The target is a DUF2255 family protein from Bacteroidota, possibly a single domain of it, and the binder is an 88-residue minibinder. Every effect described here comes from scoring a computer-predicted interface, so neither the structures nor the outcomes have been measured.

Target sequence: MNPMKQQQFPADFIEYLRSYTLVGVKGGTARETFLNIWMVEVAGRVFARSWAKSNKSWFTAFLEEGAGQLQYGQRVLNVRGVQTHDAELNLLIDDAYKAKYTQEHNLPYVAGITQPEYHYYTMEFIFDGLPA

Starting binder sequence: MSLGDIVKKVFKGDEPKAELVFLGLGGLFEEFEDILKSKDEPSVKEELKELKKNIKEMLKKLVKMKIVTKKKAKELQKELFKKIDEVQ

This is the structural model for those sequences.
């Protein structure tokens, strides 16, 4: 079994998350373009929260189809998406947002996305290989 | 002029704010583009109504979080809805 294919995001993706504010997300198969969102890392695990509460968001596409893609720079990763239900993990994810998005103009958005109501809208992305 | 271009226009000179507005509304703008691909479908009128509702709700949230002012949110909503209404 190829361990990179089954277990870990590429190191350059994790480095990208630590250096850049935005990652492109595409949930499921219906959308053709990537939506730029905030994304955070907790000990090598990758998460994002959805502001959109509609039934047609990237978040609901992952809930319904289980799979999608992430884009960083010119590179694309296949991922699965799993909703995060762990309360302690959600607190660590709150801290990751606060630690990553520290510029003053970002702080009101950080305060919003770390409210308890957004714990429900938290997706973990799991690396699922490189596109063909 | 896309919905995203309207955000850039309303928040011209405040690019960090425009980015935060995009983080809140970008997914809804993608939904609008999907509706445009199917504009002849019988469900379009109801889909556009639901889209407008969701945009209004997100703008209220951005105001509550003090990311945008009530004045800017009203200005943005007016321009976005004007563009969306052009589909009908």
């Amino acid at each position: 079994m190829n361990p990179m294919k089954q277990q870990q995001f590429p190191a350059d993706f994790i480095e990208y998350l630590r250096s850049y504010t935005l990652v492109g997300v595409k949930g499921g198969t219906a959308r053709e373009t990537f939506l730029n969102i905030w994304m955070v890392e907790v000990a090598g695990r990758v998460f994002a929260r959805s502001w959109a509460k509609s039934n047609k968001s990237w978040f609901t596409a992952f809930l319904e189809e289980g799979a999608g893609q992430l884009q960083y720079g010119q590179r694309v990763l296949n991922v699965r998406g799993v909703q995060t239900h762990d309360a302690e993990l959600n607190l660590l994810i709150d801290d990751a947002y606060k630690a990553k998005y520290t510029q003053e103009h970002n702080l009101p958005y950080v305060a919003g996305i770390t409210q308890p109501e957004y714990h429900y809208y938290t997706m973990e992305f799991i690396f699922d290989g490189l596109p063909a | 002029m896309s919905l995203g271009d309207i955000v850039k226009k309303v928040f011209k000179g405040d690019e960090p704010k425009a980015e935060l507005v995009f983080l809140g509304l970008g997914g809804l703008f993608e939904e609008f583009e999907d509706i445009l691909k199917s504009k002849d479908e019988p469900s379009v009128k109801e889909e556009l109504k639901e889209l407008k509702k969701n945009i209004k709700e997100m703008l209220k949230k951005l105001v509550k979080m003090k990311i945008v002012t009530k004045k800017k949110a009203k200005e943005l909503q007016k321009e976005l809805f004007k563009k969306i209404d052009e589909v009908q």

The site on the target combines a strand (L35 to I37), loops bearing R31, T33, W38, W51, S54 and K56, and helical residues including H105, P108 and Y109. It offers aromatic and aliphatic surfaces alongside polar and positively charged groups. The binder meets it with its second and third helices and a loop. Each round alters the running best, initially the starting design, and is judged against it.

Round 1 makes two changes, L23P and I67F. Under this pair, predicted affinity moves sharply downward. Binder L23, in the second helix, rests against target I37, W38 and Y109, and its backbone hydrogen-bonds to Y109; I67, in the loop, touches target P108 and Y109. The variant cannot be placed on the target with confidence. Proline tends to disrupt helices and is the natural suspect, but the bulkier phenylalanine could also contribute.

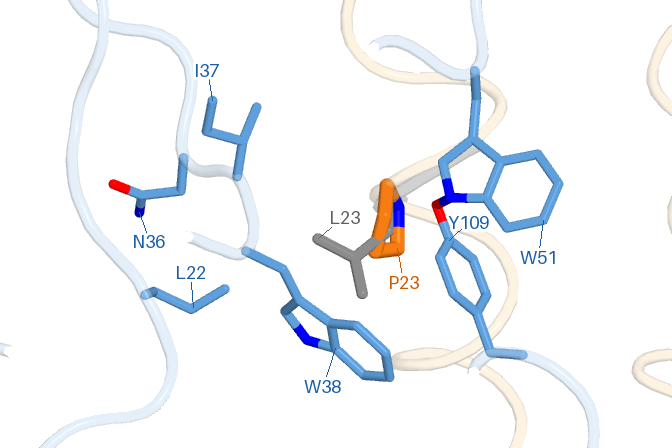
L23P laid onto the earlier design's pose near target I37, W38 and Y109, with the old side chain gray, the new one orange and target residues blue. Throughout, dashed lines are the polar contacts of just the one model drawn; the text goes by what most predictions agree on, which may be fewer bonds.

Round 2 combines L23A and E47K. Relative to the running best, they make the predicted interaction much weaker, and no reliable binding arrangement emerges. Alanine suits a helix but lacks leucine's reach toward target I37 and W38. In the third helix, binder E47 forms a salt bridge with target K56, and lysine would turn that attraction into repulsion. Either could explain the loss.

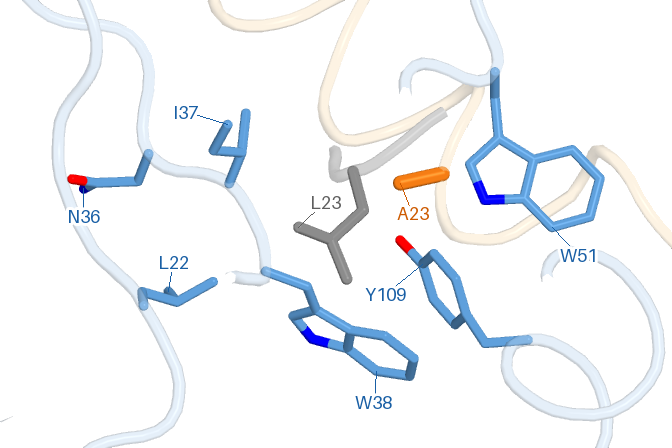
L23A beside target I37, W38 and Y109.

Round 3 tries G26L alone. This mutation is predicted to severely compromise affinity for the target. Binder G26, in the second helix, only grazes target L35, and with leucine there the complex becomes uncertain. The likely reading is that the helix passes too close to the target's strand to admit a large side chain. A residue with little contact does not necessarily mark room to fill.

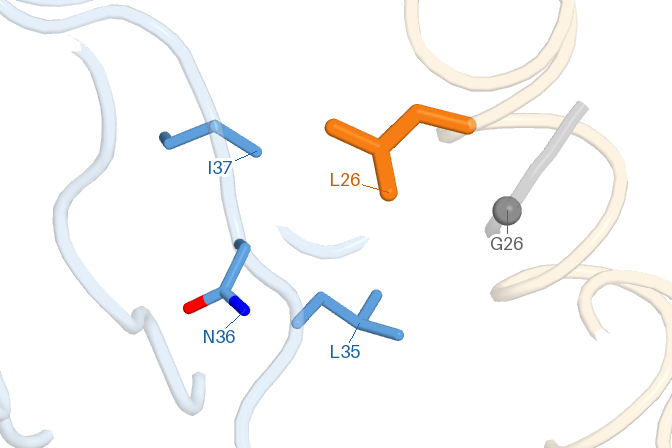
G26L beside target L35, N36 and I37.

Round 4 introduces L23D. With it, the binder is expected to grip the target far worse, and its placement is again unreliable. Aspartate puts a short, charged side chain where leucine meets target I37, W38 and Y109. Burying a charge without a partner is costly, and since this change stands alone, it shows that position 23 matters in its own right.

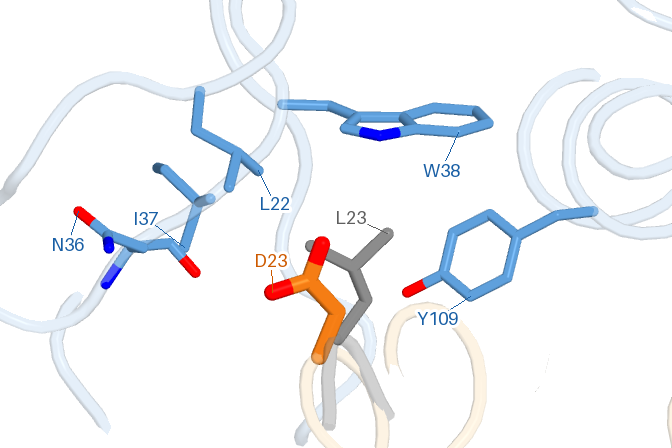
L23D laid onto the earlier design's pose, near target I37, W38 and Y109.

Round 5 tests G24M. In silico, it should raise affinity for the target. Binder G24, in the second helix, makes only glancing contact with target W51 and Y109, whereas methionine lies against W51. Its flexible, nonpolar side chain probably fills space beside the indole ring, and it also favors a helix more than glycine does. Compare position 26: two glycines in one helix can have very different room around them. G24M is carried forward.

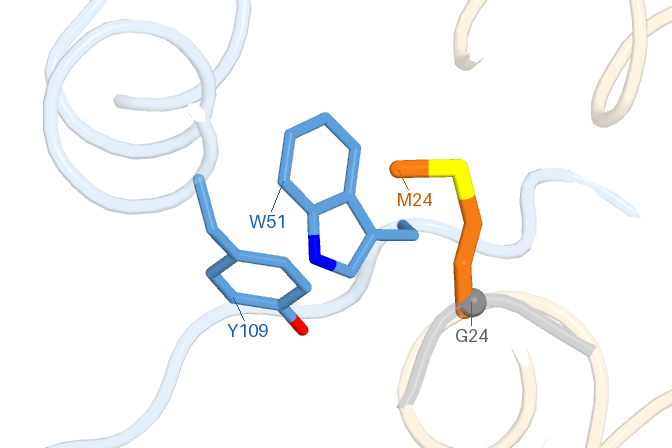
G24M with target W51 and Y109.

Round 6 pairs E30Q with V44A. The predicted effect on affinity is beneficial. Binder E30, in the second helix, touches target R31 and L35 and forms a salt bridge with R31. Glutamine gives up that bridge and the L35 contact, stays against R31, and hydrogen-bonds to target T33, including its backbone. An amide can donate hydrogen bonds as well as accept them, which may suit this loop. Position 44, in the third helix, has no persistent target contact as either residue, though an indirect contribution cannot be excluded. Both changes join the running best.

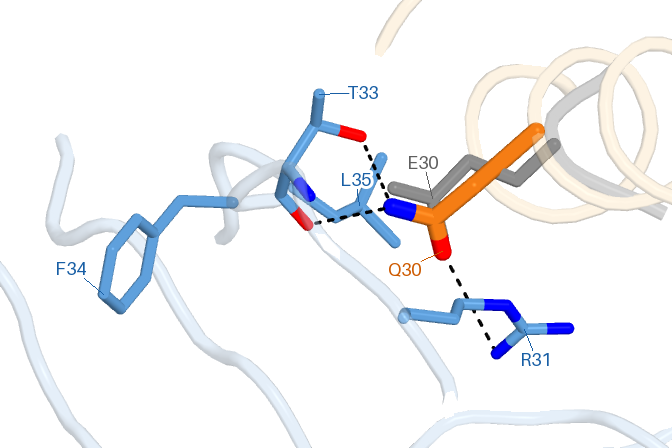
E30Q with target R31, T33, F34 and L35.

Round 7 makes Q30S and D34L, both in the second helix. Under these changes, computed affinity falls steeply. Serine hydrogen-bonds to target R31 but loses glutamine's bonds to T33. Leucine replaces the salt bridge between binder D34 and target R31 with packing against target A30 and R31. Elsewhere, binder E33 and K37 gain hydrogen bonds to target T33 and A30, and binder E47 settles against target K56, while binder K61 leaves target W51. The new contacts apparently do not repay the losses, which may include leaving R31 without its acidic partner.

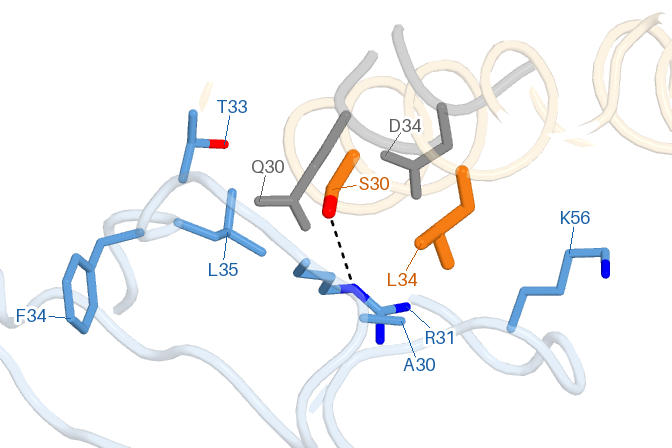
Q30S and D34L with target A30, R31, T33 and K56.

Round 8 brings E31S and I67Q. Relative to the running best, the pair makes the modelled interaction stronger. In the second helix, serine retains the glutamate's hydrogen bond to target S54 and its contact with K56, and adds a bond to the K56 backbone. In the binder's loop, glutamine preserves the packing against target P108 and Y109 while adding a hydrogen bond to Y109.

The wider interface shifts too. Binder L20, F22 and L28 gain contacts with target H105, L35 and A52, respectively; binder P16 leaves H105, and binder K61 and M65 leave W51. Each change plausibly helps by adding a polar bond without sacrificing packing, but this round cannot divide the credit. Both are kept.

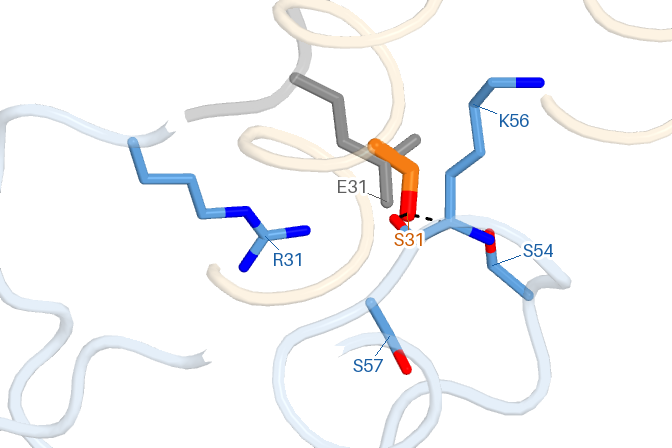
E31S with target S54, K56 and S57.

Round 9 combines L20G and L23V in the second helix. These mutations are predicted to compromise affinity heavily. Binder L20 lies against target H105 and Y109, whereas glycine scarcely reaches Y109. Valine at 23 keeps target W38 but loses I37. Binder F22 also loses target L35, and binder Q67 its hydrogen bond to Y109. Shortening two nonpolar side chains seems to loosen contacts well beyond their own.

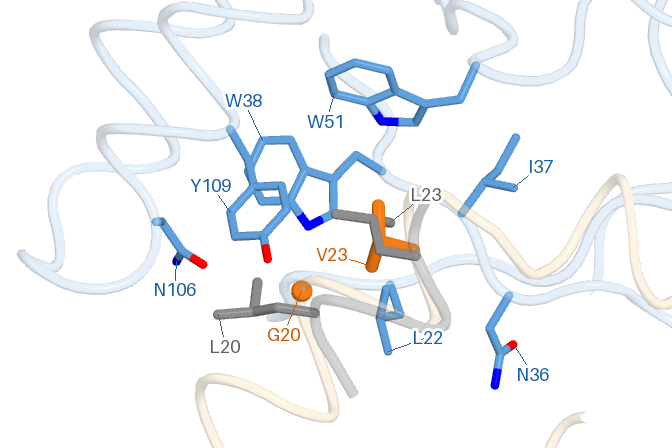
L20G and L23V with target I37, W38 and Y109.

Round 10 tries K17Q and L28R, also in the second helix. With them, the binder is predicted to grip the target much worse, and no dependable complex is found. Binder K17 only brushes target Y109, while L28 sits against target A52. A long, charged arginine seems a poor match for that small nonpolar contact, although the glutamine's part remains unknown.

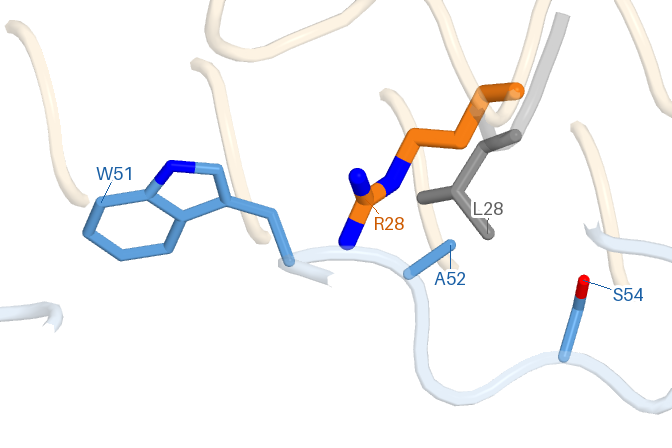
L28R near target W51, A52 and S54.

Round 11 tests L20V. In silico, it should lower affinity considerably. Valine still meets target Y109 but no longer H105, and binder F22 again loses target L35. Remaining hydrophobic is not sufficient here: leucine's extra length probably lets it span both target rings.

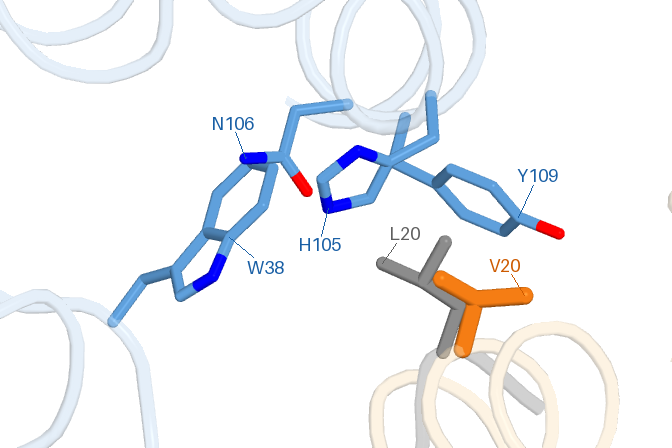
L20V with target H105, N106 and Y109.

Round 12 makes V21I. No appreciable effect on affinity is expected. At this second-helix position, valine and isoleucine both merely skim target Y109, so the added carbon appears to find nothing useful to touch. The running best keeps valine.

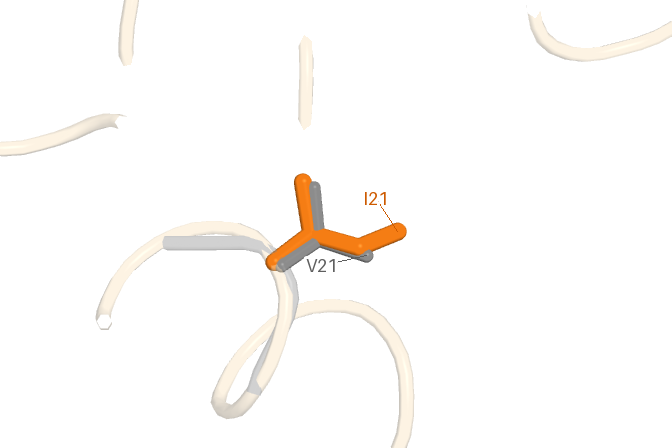
V21I, with no target residue close enough to be drawn.

Round 13 returns to L23D, now in a binder carrying the changes from rounds 5, 6 and 8. Under it, predicted affinity drops sharply. Leucine's contacts with target I37 and W38 give way to a complex that cannot be confidently modelled. The gains elsewhere evidently do not offset a charge on this nonpolar patch.

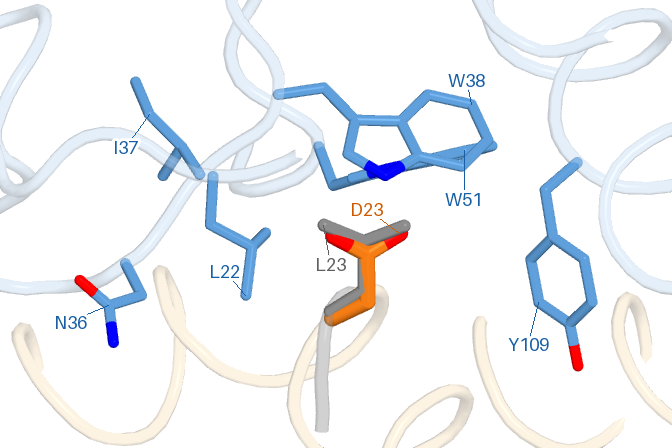
L23D laid onto the earlier design's pose, near target I37, W38 and W51.

Round 14 tries M24Y. Relative to the running best, it makes the computed interaction far weaker. Binder M24 by now touches both target W51 and Y109, and tyrosine does the same, but binder Q67 loses its hydrogen bond to Y109. A rigid ring may disturb the geometry around Y109 where a flexible methionine adapts to it.

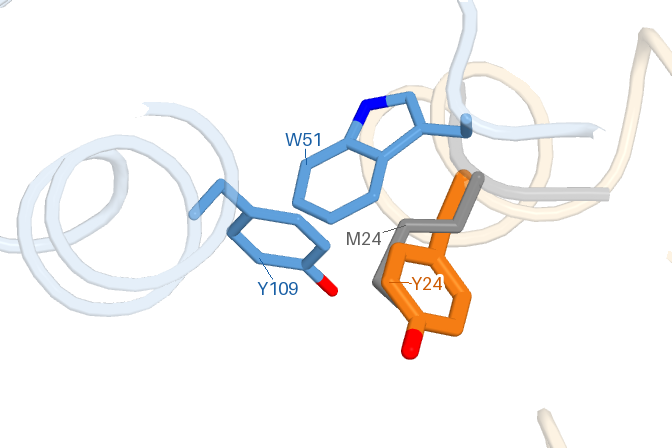
M24Y with target W51 and Y109.

Round 15 introduces Q67H in the binder's loop. This mutation is expected to compromise affinity greatly. Histidine keeps the contacts with target P108 and Y109 but lacks the hydrogen bond to Y109. Its ring nitrogens presumably cannot reach the position that glutamine's amide adopts. This supports a role for that bond, although ring shape may matter too.

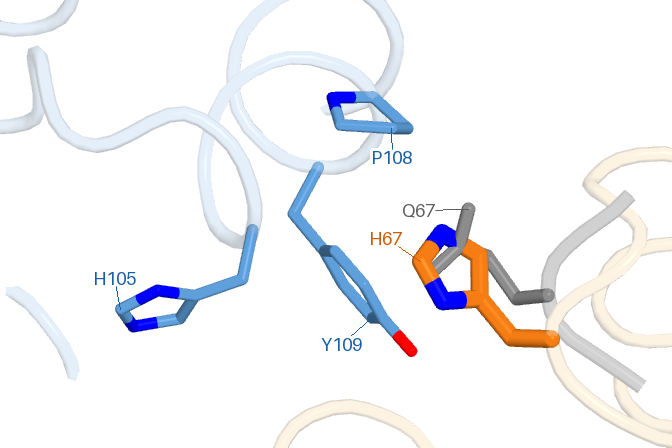
Q67H with target H105, P108 and Y109.

Round 16 tests L28F. With it, the modelled binder grips the target far worse. Phenylalanine keeps leucine's contact with target A52 and adds S54, yet binder M58, in the third helix, loses target W51. The larger ring may push against the target's loop, gaining a local contact at the cost of a more valuable one.

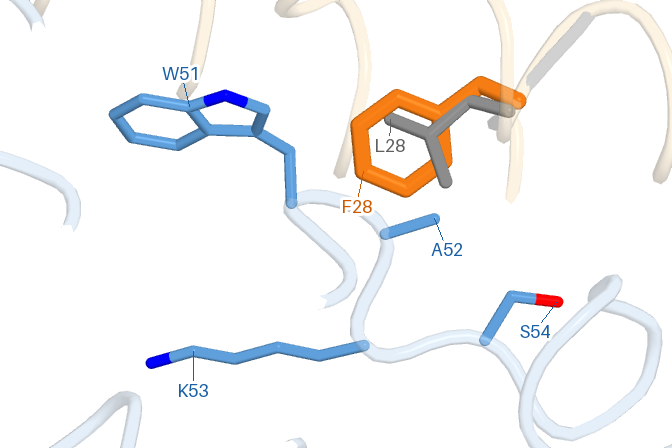
L28F with target W51, A52, K53 and S54.

Round 17 pairs L20I with V21S. In silico, the pair should lower affinity substantially. Isoleucine holds target Y109 but loses H105, as valine did, and serine at 21 has no lasting target contact. Isoleucine matches leucine in size but branches nearer the backbone, which suggests that shape matters at position 20. A cost from the serine cannot be ruled out.

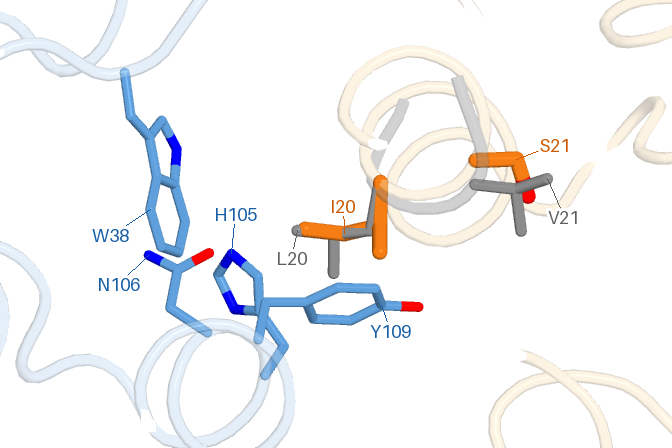
L20I and V21S with target W38, H105, N106 and Y109.

The best design overall is the one from round 8, carrying G24M, E30Q, E31S, V44A and I67Q. It is predicted to bind far better than the starting design, with a confidently modelled interface.

Final binder sequence: MSLGDIVKKVFKGDEPKAELVFLMLGGLFQSFEDILKSKDEPSAKEELKELKKNIKEMLKKLVKMKQVTKKKAKELQKELFKKIDEVQ

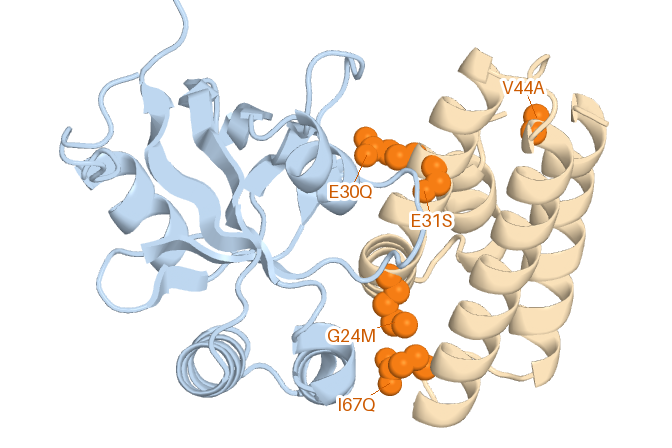
The whole final complex, with the target pale blue, the binder pale orange and side chains that differ from the start shown as orange spheres.

For this target, the predictions favor a closely fitted nonpolar face on the binder's second helix. Leucine at 20 spans target H105 and Y109, leucine at 23 covers I37 and W38, methionine at 24 meets W51 and Y109, and leucine at 28 sits against A52. Binder F22, M58, L62 and M65 extend this packing, though they were never varied.

Around that face, the predictions favor well-placed polar groups: glutamine at 67 for target Y109, serine at 31 for target S54 and the K56 backbone, and glutamine at 30, which in the final model hydrogen-bonds to target R31 rather than T33. Binder D34 and E47 supply negative charge opposite target R31 and K56. Support for positions 30, 31, 34 and 47 comes from paired changes and is less certain.

The predictions argue against bulk in place of the binder's G26, charge at 23, shorter or beta-branched replacements for L20, and rings at 24, 28 or 67. They favor side chains that fit the available space while leaving neighboring contacts intact.